# Reshaping an antibody against a putative monooxygenase

The target was a putative monooxygenase from Roseisalinus antarcticus, possibly a single domain of the full protein.

Target sequence: MEQPVEQRLVAKITAVPGKEAELGQMLTRLVTDTRSEEGCLRYDLYQDPDDAGTWIFVENWASYEIWQKHVNGPGFQAFKKAIVGIAATGPYKFDDFA

Starting antibody Fv: VH: EVKLEESGGGLVQPGGSMKLSCAASGFTFDNYAMDWVRQSPEKGLEWVAEILPESSNPAIHYAESVKGRFTVSRDDSKSSVYLQMNSLRAEDTGIYYCSGIVFAYWGQGTLVTVSA VL: QVVLTQSPGIMSASPGEKVTITCSASSSVDDMYWFQQKPGTSPKLWIYSTSYLNSGVPARFRGSGSGTSYSLTISRMEAEDAATYYCQQDDGDTVTFGGGTKLEIK

Predicted structure:
Amino acid sequence: MEQPVEQRLVAKITAVPGKEAELGQMLTRLVTDTRSEEGCLRYDLYQDPDDAGTWIFVENWASYEIWQKHVNGPGFQAFKKAIVGIAATGPYKFDDFA
Amino acid sequence: EVKLEESGGGLVQPGGSMKLSCAASGFTFDNYAMDWVRQSPEKGLEWVAEILPESSNPAIHYAESVKGRFTVSRDDSKSSVYLQMNSLRAEDTGIYYCSGIVFAYWGQGTLVTVSA
Amino acid sequence: QVVLTQSPGIMSASPGEKVTITCSASSSVDDMYWFQQKPGTSPKLWIYSTSYLNSGVPARFRGSGSGTSYSLTISRMEAEDAATYYCQQDDGDTVTFGGGTKLEIK
């Protein structure tokens, strides 16, 4: 029986110019909801100190399948719809490498 | 636990007005779109309106059949969404559901009957 | 607006029978959602993002499709699966539902 492999990743998202504070508020609320999801081990939000519109998530999930359910799940999909016109780019995922 | 509860339905004459309310709890309400969906034997499920978080652009969408007659609004401090229905017609009769988080959660519905 | 046409409108299946319900879109959509509704209750999200089963949905259910053609399949019908099933899409501006498929147990 194979053990589930913990997934570690980073996601980057940027704001539409003038929407930096609003995106930050929405991302902060997303952190609260996401941390309560089954199998979410870490979900932390960072802001680029040199660019107020650039945000990074650092994420740990119990398995790849759990992460897939999260990104395709109703909660995250509803959030993606809500940020149309507020986020300029992303979220983009970066897998752990080393 | 997510909960949605509709209220405000009842009997109304054609051309009349009615306001529905939906109280939500169990999630960060401010971050999510809320939808109204109605159901009748003749049409089945019919989406009515959607209101996204206030800063979304555009924040509000309506089904063509209700544009100009219905107004959706939200009060994030009360975790509530509302549907103001004006110029009601017989075809607006149905059970009105409040729904959230990409239709993942539904209330029990409130019956609106438009009849002379 | 995208029109969703479900087929069949009504069907019956015996226990253990494979069931397939289809949903055709008038134009290409990115994903399909499915809802189960039993009499006297609210719709329940059953399948999201085309192929993912919602929490509590039995593994005998499967969603599939792309473009304009989507389906919900039950590998072996059980009595509790008797319900009306609706497909749904969101094109970013408007949301539409299929007309429903009433599935009955024989």

The site was largely helical. One stretch of the target presented Met26, Arg29 and Asp33, and another ran from Asn72 and Pro74 to Ala78, Lys81 and Ala82. Numbering is sequential along each chain and follows no antibody scheme.

All structures were computed, and every effect described here rests on a prediction model's assessment of the interface, not on measurement. Each variant was built on, and compared with, the best design so far, called the template.

## 1. Light-chain Tyr48→Lys + Tyr52→Leu

Predicted binding was much weaker. Framework Tyr48 had rested against the target's Asn72, Gly73 and Pro74, while Tyr52 in CDR-L2 had touched and hydrogen-bonded to Asn72. The model could not place the variant reliably. Losing both rings probably removed support from this edge of the site, but their shares could not be separated.

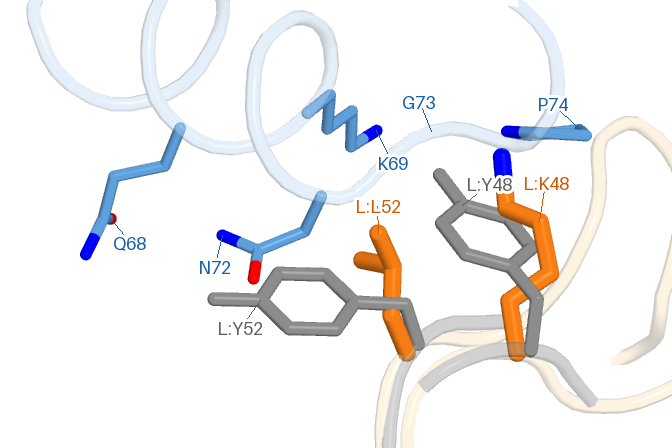
Light-chain Tyr48→Lys + Tyr52→Leu overlaid on the template's pose near Asn72, Gly73 and Pro74, with old side chains gray, new ones orange and target residues blue. Throughout, dashed lines are the polar contacts of just the one model drawn; the discussion ignores those that don't recur across predictions.

## 2. Heavy-chain Asp30→Glu + Tyr32→Asn

This CDR-H1 pair was predicted to be neutral and was not kept. Glu30 preserved the salt bridge to the target's Arg29. Tyr32 had hydrogen-bonded to target Asp33 and covered Gly75 and Ala78, whereas asparagine only grazed Ala78. Either those contacts mattered little or something offset their loss.

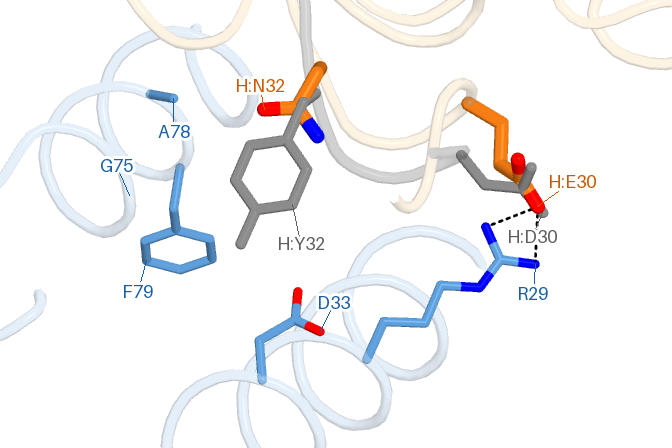
Heavy-chain Asp30→Glu + Tyr32→Asn, with target Arg29, Asp33, Gly75 and Ala78.

## 3. Heavy-chain Asn31→Val + Ser55→Arg + light-chain Asp90→Glu

Computed binding held about level, so the template stayed. Val31 still touched the target's Arg29 but lost asparagine's contacts with Met26 and Phe79. Arg55 traded serine's hydrogen bond to target Glu22 for one to Gln25 and leaned on Met26, though its charge lay close to Arg29. Light-chain Glu90 retained the salt bridge to target Lys81. Gains and losses may have cancelled.

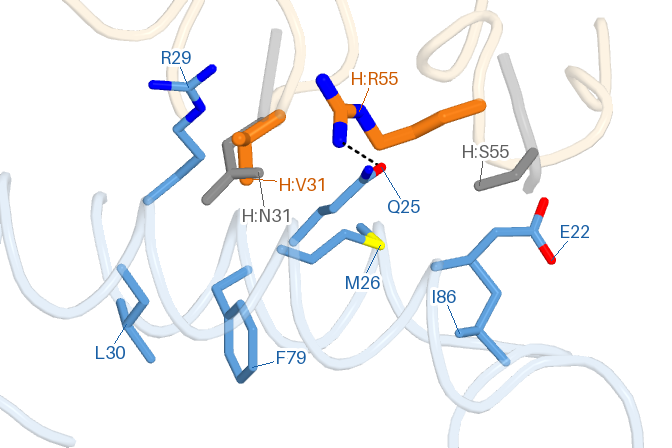
Heavy-chain Asn31→Val + Ser55→Arg, with target Glu22, Gln25, Met26, Arg29 and Phe79.

## 4. Heavy-chain Thr28→Asp + Pro53→Val + light-chain Ser49→Gln

The variant was far less likely to bind, by the model, and had no dependable pose. Thr28 had hydrogen-bonded to the target's Asp33, so an aspartate there risked repulsion. Pro53 had sat against target Met26 and Ala82, and light-chain Ser49 had bonded to the Asn72 backbone. Any of these substitutions could have been responsible.

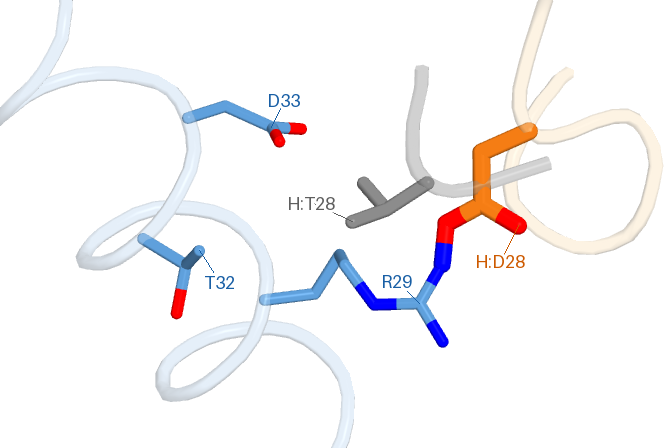
Heavy-chain Thr28→Asp, with target Arg29, Thr32 and Asp33.

## 5. Light-chain Tyr52→Asn

Computed binding fell sharply, and the complex could no longer be modelled with confidence. Asparagine can form hydrogen bonds, but it has neither the reach nor the flat face that tyrosine had offered the target's Asn72. Polarity alone seemed insufficient here.

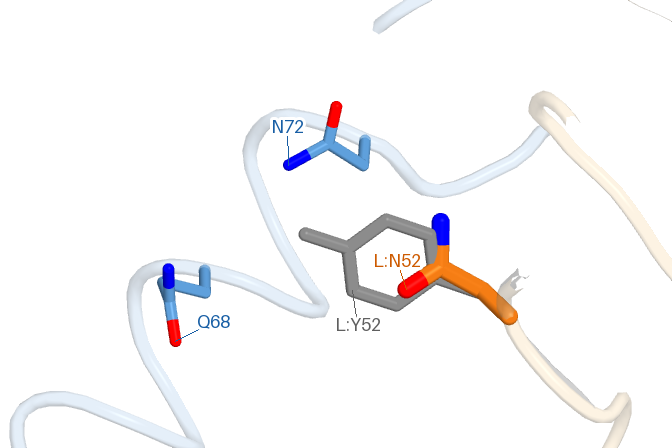
Light-chain Tyr52→Asn overlaid on the template's pose, with target Gln68 and Asn72.

## 6. Heavy-chain Thr28→Asn

Predicted binding was stronger, and this variant became the template. Asn28 kept threonine's contacts with the target's Arg29 and Asp33, including the hydrogen bond to Asp33, and added one to the Arg29 backbone. The uncharged amide probably tied CDR-H1 more closely to this helix, although heavy-chain Tyr32 lost touch with target Gly75.

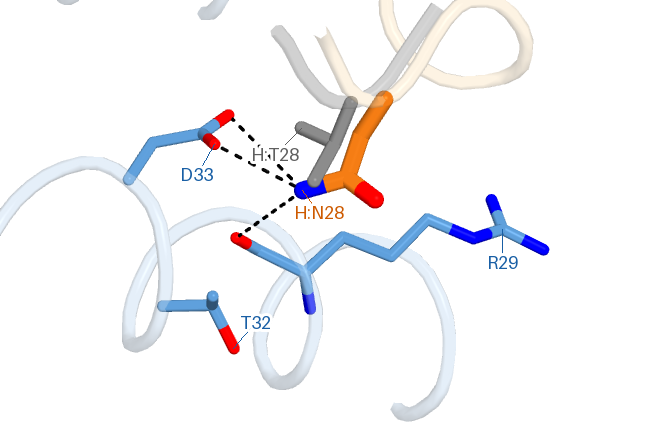
Heavy-chain Thr28→Asn, with target Arg29, Thr32 and Asp33.

## 7. Light-chain Tyr52→Phe

Computed binding was essentially unchanged, and tyrosine was retained. Phenylalanine gave up the hydrogen bond to the target's Asn72 but still lay against Lys69 and Asn72, and also touched Gln68. Together with the asparagine result, this suggested that the ring mattered more than the hydroxyl.

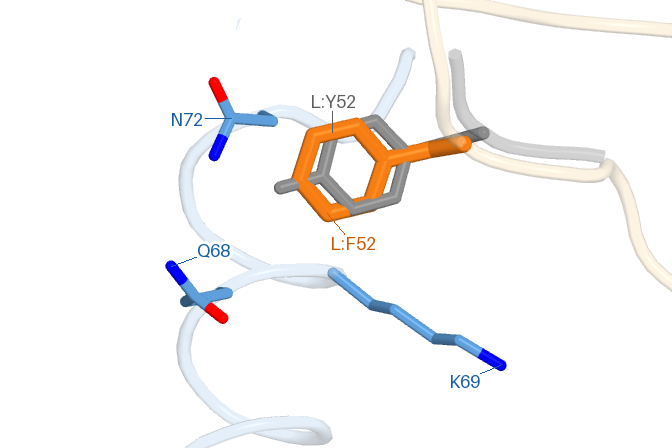
Light-chain Tyr52→Phe, with target Gln68, Lys69 and Asn72.

## 8. Heavy-chain Val102→Tyr

This CDR-H3 substitution was predicted to be beneficial and entered the template. Valine had contacted the target's Pro74, Gln77 and Ala78. Tyrosine kept only Pro74 and Ala78, and neighbouring heavy-chain Ile101 left Pro74. The contacts did not explain the gain, though a larger side chain may have covered this mostly nonpolar patch better.

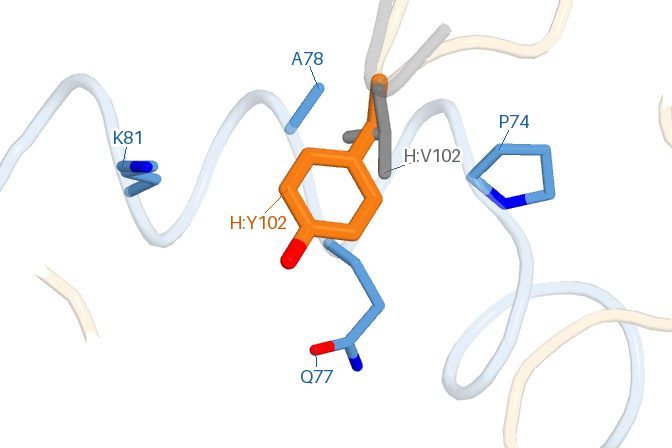
Heavy-chain Val102→Tyr, with target Pro74, Gln77 and Ala78.

## 9. Heavy-chain Glu50→Lys + light-chain Gly92→Thr

The pair was predicted to be strongly deleterious, and no reliable pose emerged. Glu50 had formed a salt bridge with the target's Lys81, which light-chain Gly92 only brushed. Facing one lysine with another was the likelier cause, but threonine could also have crowded the site or strained CDR-L3.

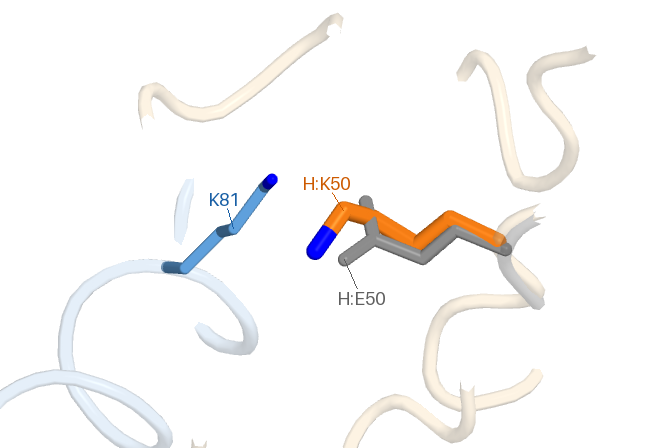
Heavy-chain Glu50→Lys overlaid on the template's pose, with target Lys81.

## 10. Heavy-chain Tyr102→Leu

Computed binding went up, and leucine replaced tyrosine in the template. It contacted the target's Gln77 and Ala78, where tyrosine had contacted Pro74 and Ala78. A ring was evidently unnecessary. Leucine, longer than valine and more adaptable than tyrosine, may simply have fitted the helix surface best.

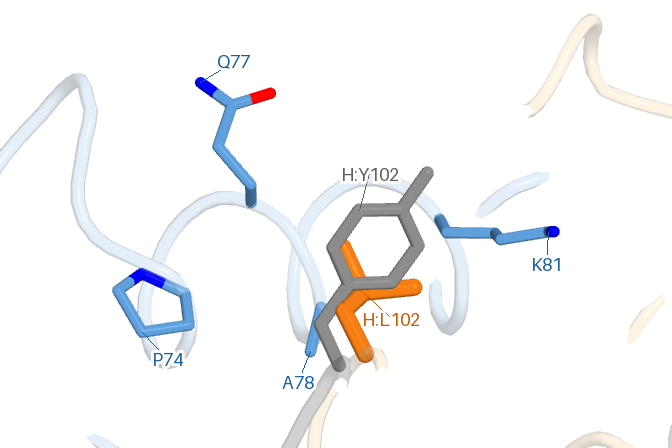
Heavy-chain Tyr102→Leu, with target Pro74, Gln77 and Ala78.

## 11. Heavy-chain Ser56→Gln + Pro58→Tyr + Ala104→Glu

The variant was more likely to bind, by the model, and all three substitutions were carried forward. Gln56 kept serine's hydrogen bond to the backbone of target Ala82, leaned on that residue and also bonded to the Val84 backbone. Position 58 made no lasting target contact before or after, and Glu104 touched target Pro74 as alanine had.

Nearby, heavy-chain Ser55 and Asn57 lost hydrogen bonds to target Glu22 and Val84, respectively, while CDR-H1 gained contacts. Glutamine's longer reach was a plausible source of the improvement, but it was not tested alone.

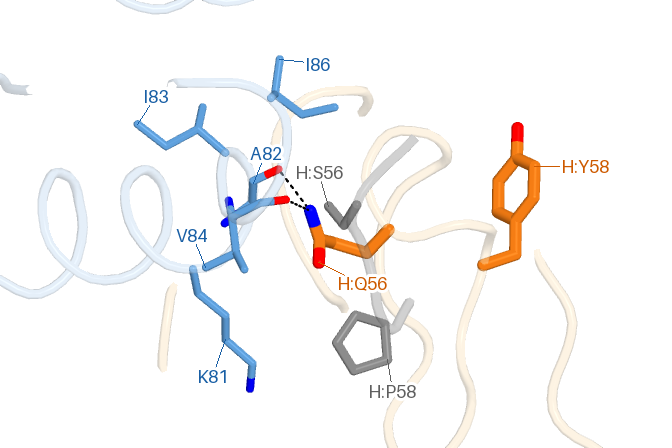
Heavy-chain Ser56→Gln + Pro58→Tyr, with target Ala82, Ile83 and Val84.

## 12. Heavy-chain Asn28→Ser + Ile101→Arg

Predicted binding was stronger, making this the new template. Ser28 retained hydrogen bonds to the target's Asp33 and Arg29 backbone but lost one that asparagine had made to Thr32. Arg101 touched target Gly75, as isoleucine had, and added a salt bridge to Asp33. Light-chain Leu53 also gained a backbone hydrogen bond to target Lys69. The new charge pair was an attractive explanation, although arginine's effect was not isolated.

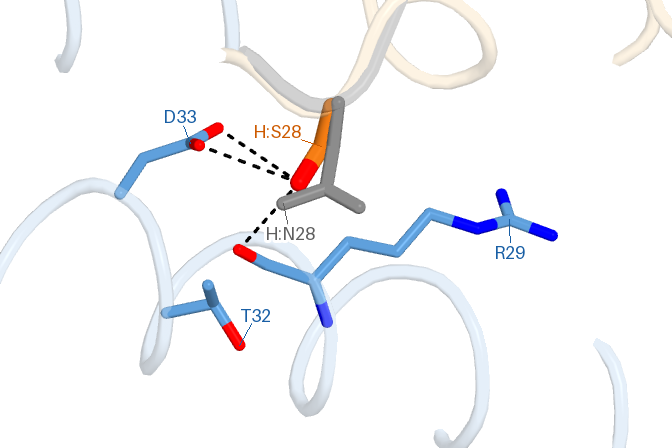
Heavy-chain Asn28→Ser, with target Arg29, Thr32 and Asp33.

## 13. Heavy-chain Ser28→Thr + Asn31→Ala + light-chain Tyr48→Met

Computed binding went down steeply. Thr28 lost serine's hydrogen bond to the backbone of target Arg29. Ala31 only skimmed the target, where asparagine had bonded to Met26 and Arg29 and touched Phe79. Light-chain Met48 kept target Gly73 and Pro74 but lost Asn72 and the hydrogen bond to the Lys69 backbone. Since valine at heavy-chain 31 had been tolerated in variant 3, the loss of asparagine was not necessarily the main cause.

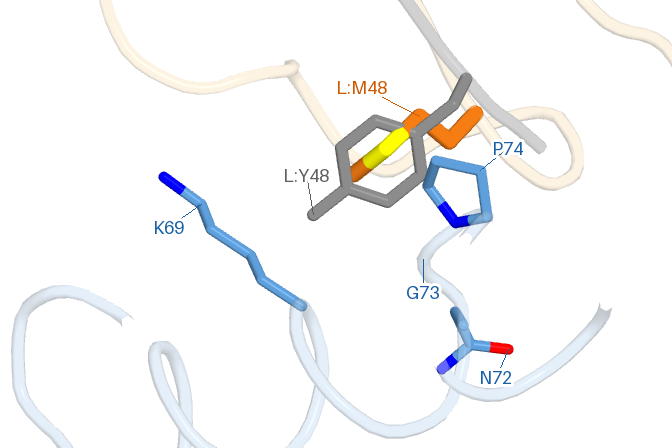
Light-chain Tyr48→Met, with target Lys69, Asn72, Gly73 and Pro74.

## 14. Light-chain Tyr52→Thr

This substitution was predicted to be deleterious. Tyrosine had spanned the target's Gln68, Lys69 and Asn72, whereas threonine reached only Lys69, and the adjacent Leu53 lost its backbone hydrogen bond. Again, a small polar residue seemed unable to stand in for a ring.

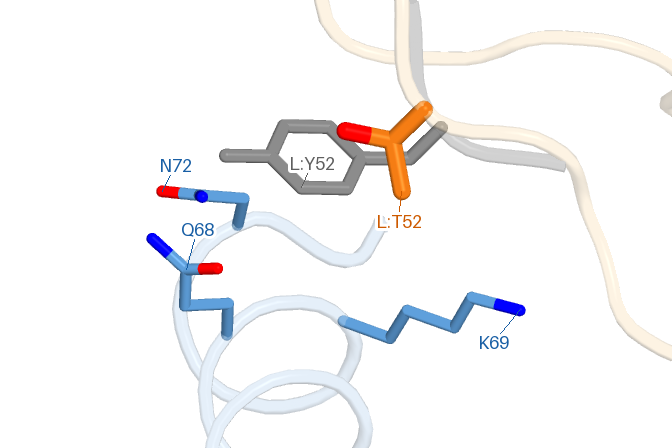
Light-chain Tyr52→Thr, with target Gln68, Lys69 and Asn72.

## 15. Heavy-chain Ser28→Tyr

Predicted binding was about the same, and serine stayed. Tyrosine lost serine's side-chain hydrogen bonds but kept the main-chain bond to target Asp33 and lay across Arg29, Thr32 and Asp33. The broader contact apparently compensated.

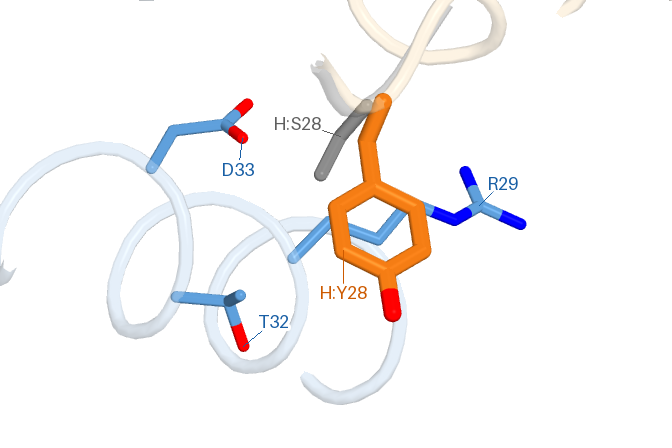
Heavy-chain Ser28→Tyr, with target Arg29, Thr32 and Asp33.

## 16. Heavy-chain Ser28→Thr + Arg101→Ile + Leu102→Val

Restoring these starting residues made predicted binding much weaker. Thr28 again missed the backbone of target Arg29, Ile101 could not form the Asp33 salt bridge, and Val102 lacked leucine's contact with Gln77. Heavy-chain Glu50 and Leu52 also disengaged from target Lys81. The result supported the earlier gains collectively, without apportioning them.

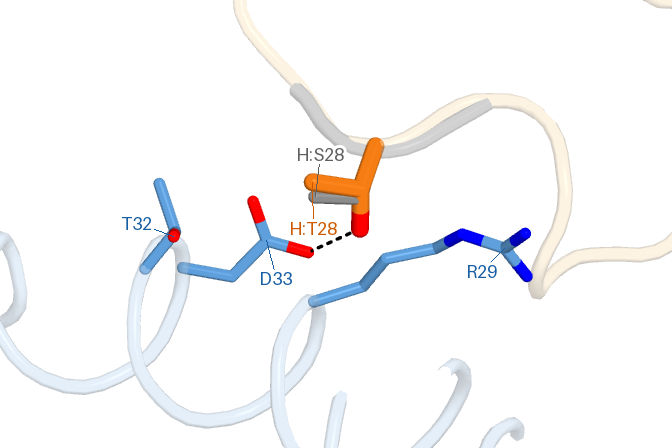
Heavy-chain Ser28→Thr, with target Arg29, Thr32 and Asp33.

## 17. Heavy-chain Asn31→Lys + Leu52→Lys + Glu104→Asn

The variant was far less likely to bind, by the model, and its placement was uncertain. Asn31 had bonded to the target's Arg29, Leu52 had lain against Lys81, and Glu104 had touched Pro74. Both new lysines therefore risked meeting a positive charge. Repulsion was a reasonable inference, though a role for Asn104 could not be excluded.

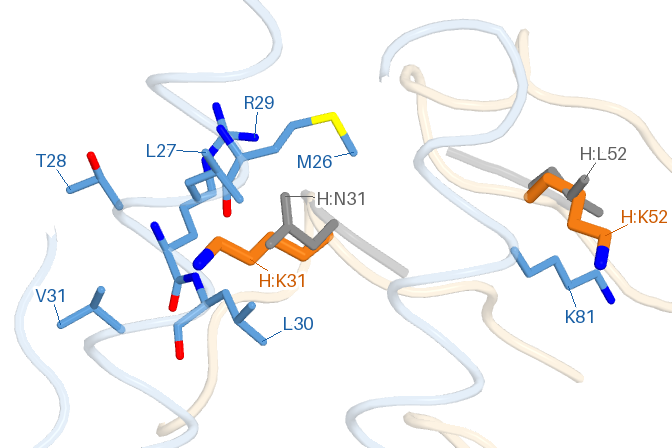
Heavy-chain Asn31→Lys + Leu52→Lys overlaid on the template's pose, with target Met26, Arg29 and Lys81.

## The final design and what the target wants

Variant 12 was the best overall, with a confidently modelled interface and much stronger predicted binding than the starting antibody. It carried heavy-chain Thr28→Ser + Ser56→Gln + Pro58→Tyr + Ile101→Arg + Val102→Leu + Ala104→Glu, with the light chain unchanged.

Final sequence: VH: EVKLEESGGGLVQPGGSMKLSCAASGFSFDNYAMDWVRQSPEKGLEWVAEILPESQNYAIHYAESVKGRFTVSRDDSKSSVYLQMNSLRAEDTGIYYCSGRLFEYWGQGTLVTVSA VL: QVVLTQSPGIMSASPGEKVTITCSASSSVDDMYWFQQKPGTSPKLWIYSTSYLNSGVPARFRGSGSGTSYSLTISRMEAEDAATYYCQQDDGDTVTFGGGTKLEIK

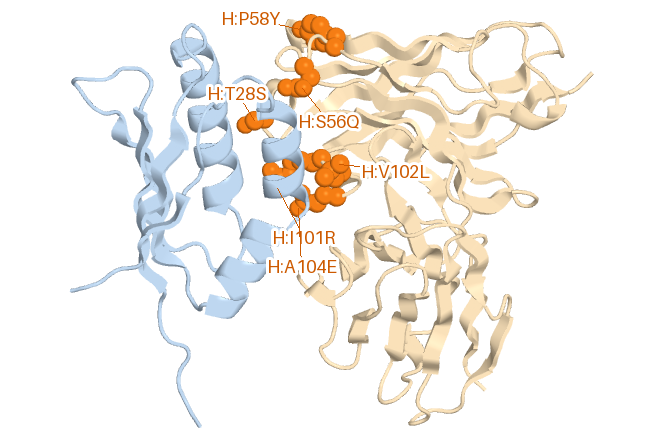
The final complex, with the target pale blue, the binder pale orange and side chains that differ from the start as orange spheres.

The predictions favored complementary charges: on the heavy chain, an acid at 30 facing target Arg29, glutamate at 50 facing Lys81, and arginine at 101 facing Asp33. Heavy-chain 102 did best with leucine over target Pro74, Gln77 and Ala78. At heavy-chain 28, asparagine, serine and tyrosine all served, while glutamine at 56 reached the target backbone at Ala82 and Val84. On the light chain, the predictions favored an aromatic ring at 52 and, less certainly, tyrosine at 48, covering the target from Gln68 to Pro74.

The clearest thing to avoid was a small polar residue at light-chain 52. Lysine at heavy-chain 31, 50 or 52, aspartate at heavy-chain 28 and replacements for light-chain Tyr48 were also disfavored, though each was seen only alongside other substitutions.